# Reading a nanobody interface on a histidine kinase

The binder covers a mostly helical surface of a Gluconacetobacter histidine kinase, where exposed hydrophobic side chains lie among acidic and basic ones. All structures and outcomes here are computed, and none is measured.

The target sequence, possibly a single domain: MTDKTESNDAESSAGAHRTRRVLHDVRGLLSPAVLMADKLTTHPDPQVRDAAECILNAVEQAVGRLKDLVPQPEPG

The starting nanobody: QVQLVESGGGSVQAGGSLRLSCAASGSISDFIVMGWYRQAPGKQRELVAAIDDNGNTDYADFVKGRFTISRDNAKNTVYLQMNSLKPEDTAVYYCKAYKLFSSPDSSESRYWGQGTQVTVSS

Predicted complex (target, then binder):
């Protein structure tokens, strides 16, 4: 009766590589949305500016959560 | 530290052309969106053109096909080709960049250049 997580070390290196690739892909998918939202941050209507900032902050937080999945490097 | 440096501004007669350049101190592939804004005296800063890292572009209505934005990742530079210039295009032109991932030594997402003056005389 043994539950083991010993595969984590090999998956940690592969997981970090896969996570960086996924982040790259997600960034490319979000690019048009960021283009439009960033443009709106200088819109004359303050309600439009506030909405644009909300969108950009949400994108930054979502991508930041994906980066938290990157495993720490193993000690030497 | 990321820095954006504009160049290519100057004085030109109406109908003339100028090409603005914005060189980044880091790789522009780190910037998901780059663009050009302008501000004339007494007016709000307004979008002129923007380009993302997929090549999608957006232009202000007043551009009406006269300007073209492009990026050259090999030269770490974004360009604004300005043709058929009019006196109302007179303004300080600013480069802006948006970086989605912050590096460990920077938390800023948005960067502005110092601006370059464009003056169009009739």
């Amino acid at each position: 009766m043994t539950d083991k997580t010993e595969s984590n070390d090999a998956e940690s290196s592969a997981g970090a590589h896969r996570t960086r690739r996924v982040l790259h892909d997600v960034r490319g998918l979000l690019s048009p949305a960021v283009l439009m939202a960033d443009k709106l941050t200088t819109h004359p209507d303050p309600q439009v500016r506030d909405a644009a900032e909300c969108i950009l902050n949400a994108v930054e937080q979502a991508v930041g959560r994906l980066k938290d999945l990157v495993p720490q490097p193993e000690p030497g | 530290q990321v820095q954006l440096v504009e160049s290519g501004g100057g004085s030109v007669q109406a109908g003339g052309s100028l090409r603005l350049s914005c060189a980044a101190s880091g790789s522009i592939s780190d910037f998901i969106v780059m663009g050009w804004y302008r501000q004339a005296p007494g007016k709000q800063r307004e979008l002129v053109a923007a380009i993302d890292d997929n090549g999608n572009t957006d232009y202000a209505d007043f551009v009406k096909g006269r300007f073209t934005i492009s990026r050259d990742n090999a030269k770490n530079t974004v360009y604004l080709q300005m043709n058929s210039l009019k006196p109302e295009d007179t303004a300080v032109y600013y480069c802006k960049a948006y970086k989605l991932f912050s590096s460990p030594d920077s938390s800023e997402s948005r960067y502005w250049g110092q601006g370059t003056q464009v003056t169009v005389s009739s």

Numbering runs sequentially along each chain and follows no antibody scheme. Substitutions are always in the binder. Each variant is made from, and compared with, the template, meaning the best design so far.

## CDR2 and CDR3 against the helices

Could Y to G at position 98, S to T at 102 and R to Y at 110 cost the binder some grip?

Prediction: Yes, the grip loosens greatly, and no reliable pose emerges. In the template, Y98 lies against the target's V34, L56 and E60, while R110 pairs with its E53. Glycine cannot fill that space, and tyrosine lacks the charge, so either may contribute.

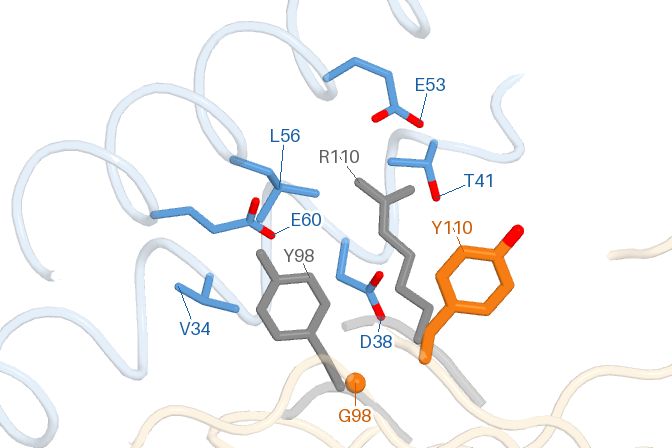
Substitutions at 98 and 110, overlaid on the earlier pose near target V34, E53, L56 and E60, with old side chains gray, new ones orange and target residues blue. Throughout, dashed lines are the polar contacts of just the one model drawn; only those that persist from model to model count as bonds in the text.

Do D to P at position 52, L to M at 100 and R to T at 110 reduce binding?

Prediction: Yes, they reduce it, and the pose is uncertain. Proline cannot reproduce D52's hydrogen bond to target S31, and threonine cannot form R110's salt bridge. Methionine's fit against target V59 and V63, which L100 covers, is unknown.

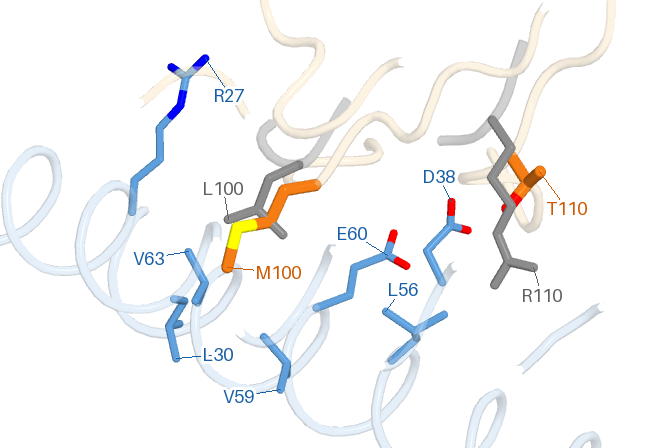
Substitutions at 100 and 110, with target R27, V59, E60 and V63.

Is binding preserved, improved or reduced following D to N at position 52 and Y to R at 98?

Prediction: Improved, and this variant becomes the template. N52 keeps the hydrogen bond to target S31, adds one to its backbone and reaches target L35. R98 gives up tyrosine's contacts with target V34 and E60 but forms a salt bridge with target D38. Either substitution could explain the gain.

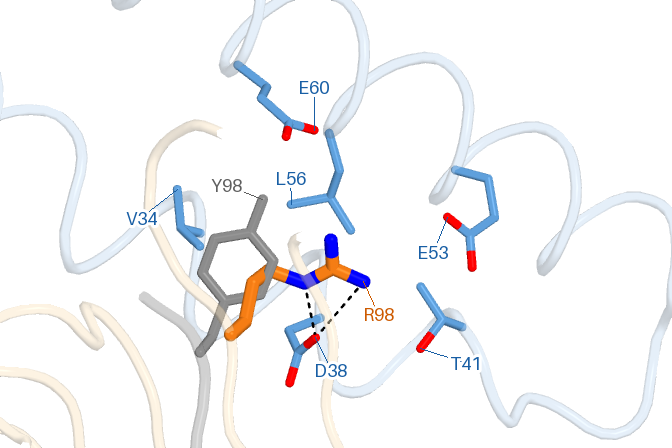
Y to R at 98, with target V34, D38, L56 and E60.

## Around the target's S31, L35 and D38

True or false: a variant with V to G at position 33 and T to A at 57 would outbind the template.

Prediction: False, it would underperform. V33 nestles against target V34, L35 and D38, whereas glycine only grazes L35. Position 57 has little contact to lose. N52's hydrogen bonds also vanish, suggesting that valine helps seat its neighbours.

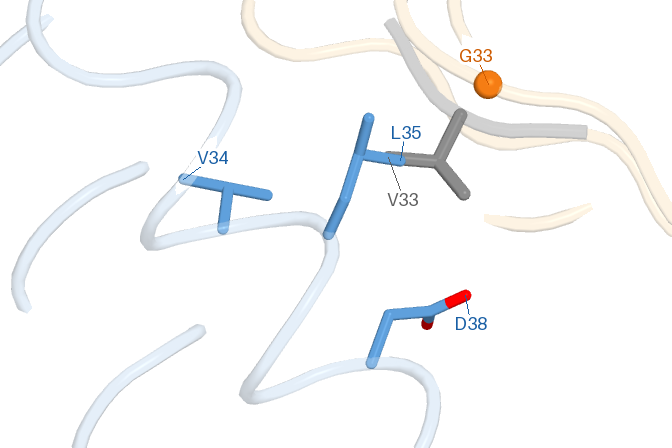
V to G at 33, with target V34, L35 and D38.

Do V to A at position 33 and S to A at 102 impair binding?

Prediction: Yes, binding is impaired. Alanine, like glycine, seems too small at 33, only brushing target L35 and D38. The backbone hydrogen bond from 102 to target E60 also disappears, so the cause may be shared.

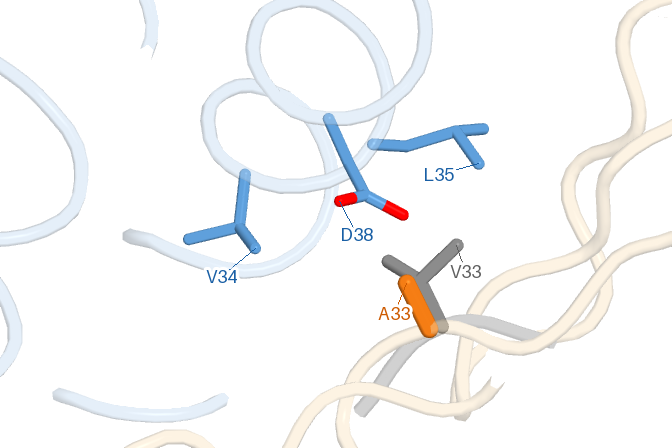
V to A at 33, with target V34, L35 and D38.

If the template acquires D to Y at position 53 and R to K at 98, which way would binding move?

Prediction: Sharply downward, most likely. Y53 finds hydrogen bonds to the target backbone but forfeits the salt bridge to target R27. K98 stays against target L56 yet misses D38, so positive charge alone apparently does not secure that pairing.

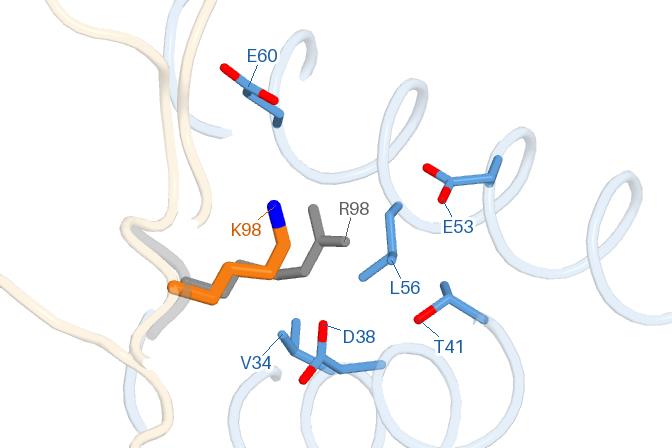
R to K at 98, with target D38 and L56.

Could V to L at position 33, D to G at 53 and S to M at 109 weaken the binder's grip?

Prediction: Yes, severely, with no dependable pose. Glycine removes the acid facing target R27, and methionine removes the hydroxyl available to target E60. Leucine may crowd the space valine fills, though its effect cannot be separated.

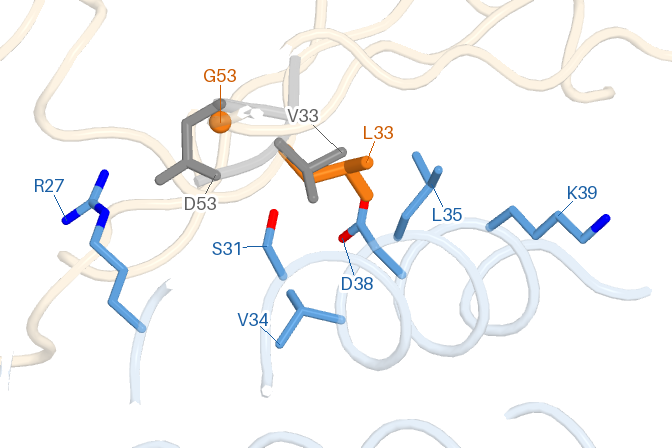
Substitutions at 33 and 53, overlaid on the earlier pose near target R27, S31, V34 and L35.

Do S to E at position 29 and N to L at 52 reduce binding?

Prediction: Yes, they reduce it. L52 still meets target S31 and L35, but its side chain cannot hydrogen bond. E29 loses the backbone bond to target R27 and gains no salt bridge. The binder's V33 also loses its packing.

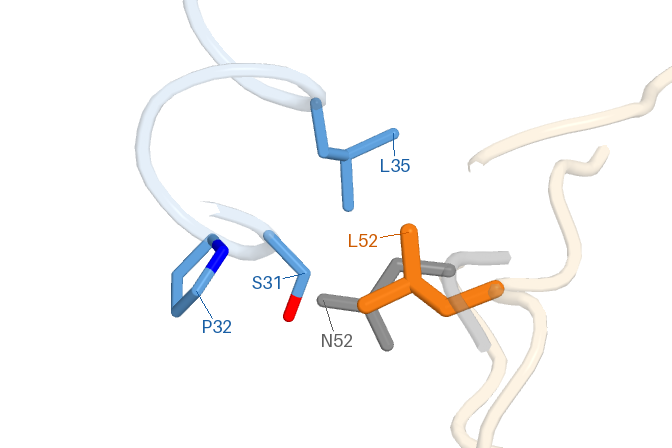
N to L at 52, with target S31, P32 and L35.

Is binding preserved, improved or reduced following D to Y at position 58, R to S at 98 and S to Y at 102?

Prediction: Greatly reduced, and the binder cannot be placed with confidence. The side chains that form salt bridges with target K39 and D38 are both gone. Serine is probably too short to stand in for R98, and the tyrosines may be hard to accommodate.

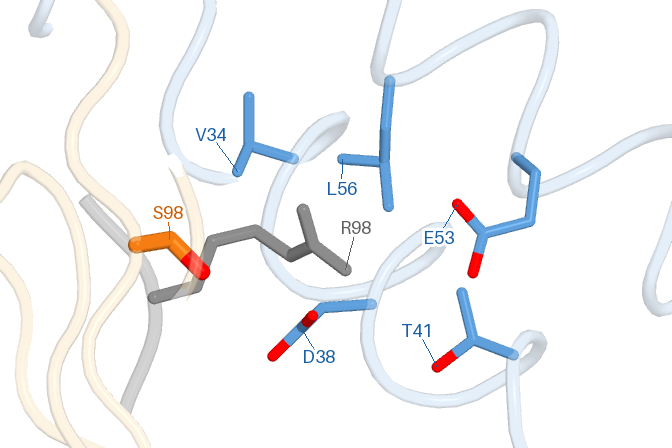
R to S at 98, with target D38 and L56.

## The flanks of the interface

True or false: a variant with F to Y at position 101 and S to P at 102 would outbind the template.

Prediction: True, it would outperform it, and both substitutions carry forward. Y101 touches target V63 as well as K67, which phenylalanine already reaches. P102 trades a backbone hydrogen bond for packing against target E60, and its ring may also steady the loop.

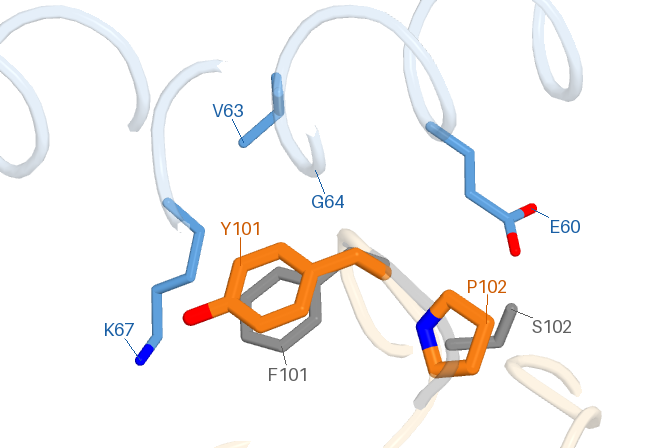
Substitutions at 101 and 102, with target E60, V63 and K67.

Do D to T at position 30, N to L at 56 and D to V at 58 impair binding?

Prediction: No, they improve it, giving a new template. Binder L56 covers target P32 and L35, which asparagine only skims. V58 surrenders the salt bridge to target K39 but spans L35, M36 and K39. T30 takes over from S29 the backbone hydrogen bond to target R27. Burying more hydrophobic surface plausibly outweighs the lost charge pair and N52's reduced contact with target S31.

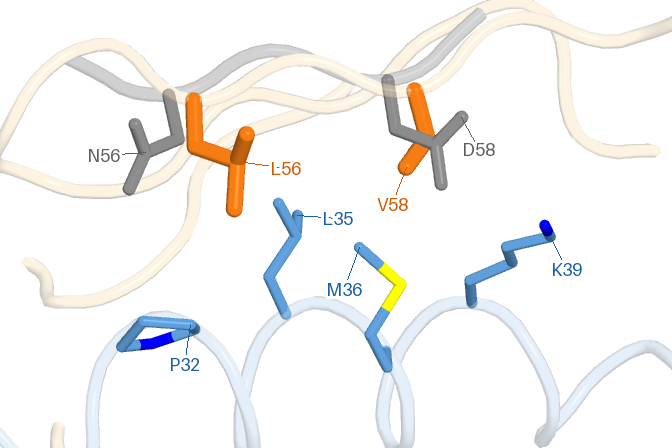
Substitutions at 56 and 58, with target P32, L35, M36 and K39.

If the template acquires S to F at position 29, N to R at 54 and S to G at 107, where would binding go?

Prediction: Probably nowhere; it stays about flat, and the template stands. None of the replaced residues holds the target steadily. R54 approaches the like charge of target R27, while R98 gains a salt bridge to target E60, perhaps offsetting it.

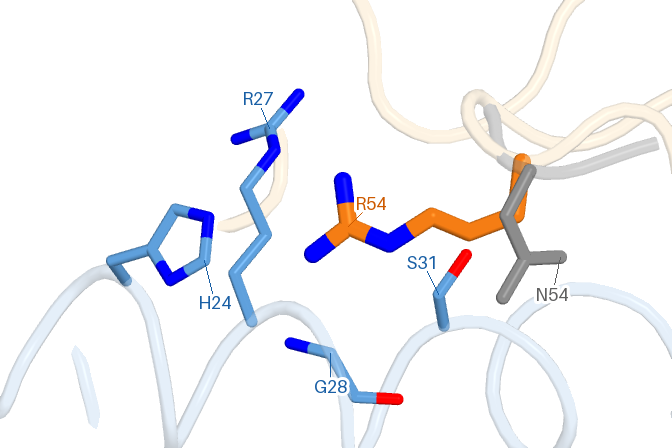
N to R at 54, with target H24, R27 and G28.

Could F to Y at position 31 and D to E at 53 cost the binder some grip?

Prediction: Yes, the grip loosens. Either ring at 31 makes only glancing contact with target R27. Glutamate keeps the salt bridge to R27 but loses the hydrogen bond to target S31, suggesting that the shorter aspartate better serves both partners.

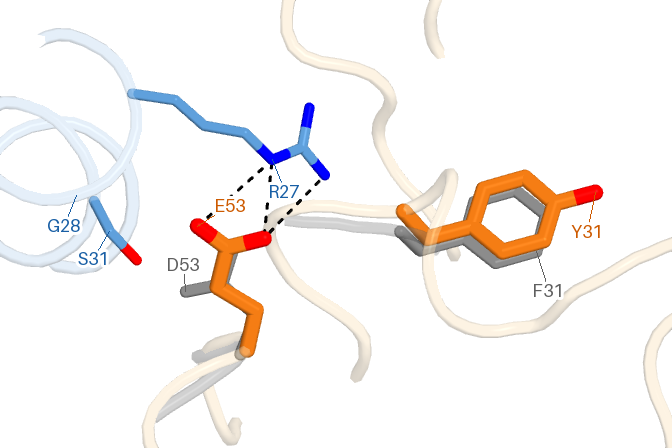
Substitutions at 31 and 53, with target R27, G28 and S31.

## CDR3 beside the target's V63 and K67

Do R to N at position 98 and Y to R at 101 reduce binding?

Prediction: Yes, by a large margin. N98 hydrogen bonds to target E60 but abandons D38 and L56. R101 leaves target V63 and brings positive charge close to K67. D53's salt bridge with target R27 is lost too, despite new contacts from binder K99 and L100.

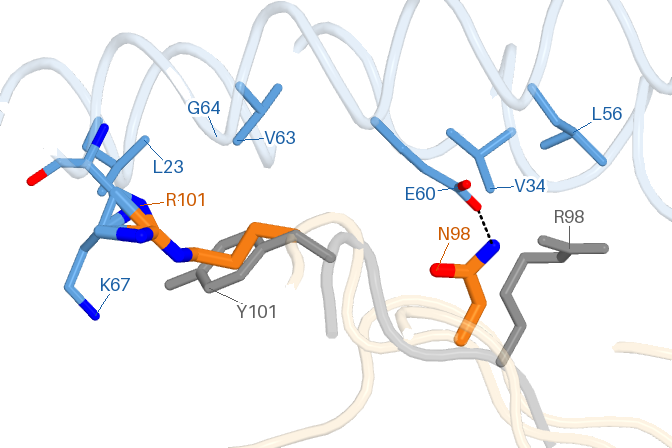
Substitutions at 98 and 101, with target L56, E60, V63 and K67.

Is binding preserved, improved or reduced following N to R at position 54 and Y to L at 101?

Prediction: Preserved, roughly, so the template stays. Leucine meets target V63 and K67 as tyrosine does, implying that a ring is optional. R54 gains contact with target G28, without evident benefit.

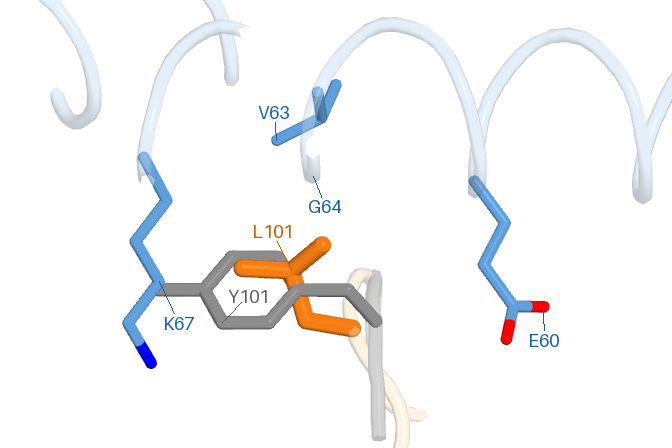
Y to L at 101, with target V63 and K67.

True or false: a variant with Y to L at position 101 and S to D at 103 would outbind the template.

Prediction: False, the two would about tie, and the template is kept. L101 again covers target V63 and K67, here also touching E60 and G64. Neither serine nor aspartate at 103 engages the target steadily.

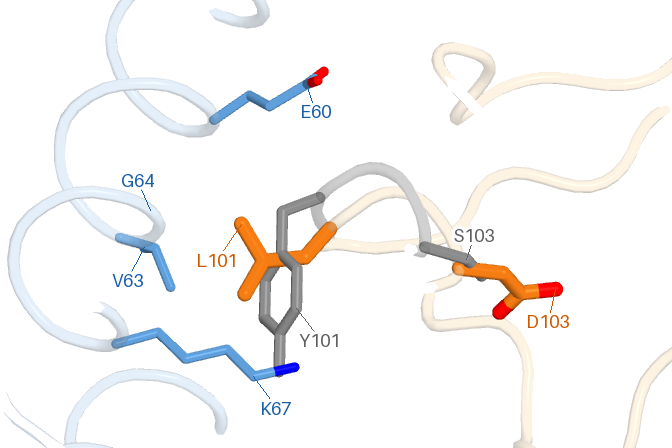
Y to L at 101, with target E60, V63, G64 and K67.

Do T to D at position 30, I to S at 51 and Y to R at 101 impair binding?

Prediction: Yes, binding is impaired. D30 swaps a backbone hydrogen bond for a salt bridge to target R27, but binder I32 loses contact with that arginine. Position 51 remains marginal to the interface. R101 meets target G64 instead of V63 and K67, again suggesting a poor match.

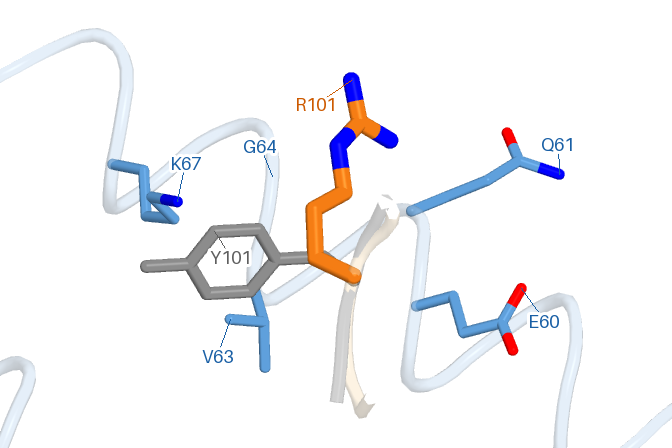
Y to R at 101, with target V63, G64 and K67.

## What the target asks of a binder

The best design carries T30, N52, L56, V58, R98, Y101 and P102. It is predicted to bind far better than the start, with a confidently modelled interface.

Its sequence: QVQLVESGGGSVQAGGSLRLSCAASGSISTFIVMGWYRQAPGKQRELVAAINDNGLTVYADFVKGRFTISRDNAKNTVYLQMNSLKPEDTAVYYCKARKLYPSPDSSESRYWGQGTQVTVSS

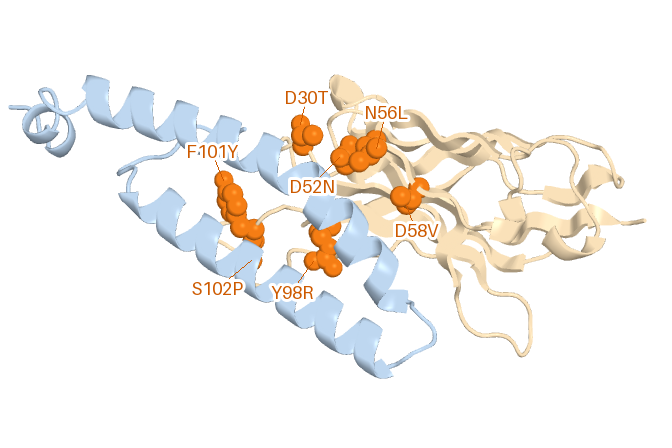
The final complex, with the target pale blue, the binder pale orange and side chains that differ from the start as orange spheres.

Most substitutions come in groups, so individual preferences are inferences. The predictions favor hydrophobic cover for the target's P32, V34, L35 and M36, supplied by binder I32, V33, L56 and V58. Near target V63 and K67, they favor keeping L100, with tyrosine or leucine at 101 and proline at 102.

The favored polar contacts seem to depend on reach as well as charge. Binder D53 serves target R27 and S31, N52 hydrogen bonds to S31, and R98 joins K96 at target D38. Binder S109 and R110 remain paired with target E60 and E53, while 54, 103 and 107 appear more tolerant.

The predictions argue against shrinking V33, putting proline or leucine at 52, replacing D53 or R98 even with a like charge, and placing arginine at 101 beside the target's K67.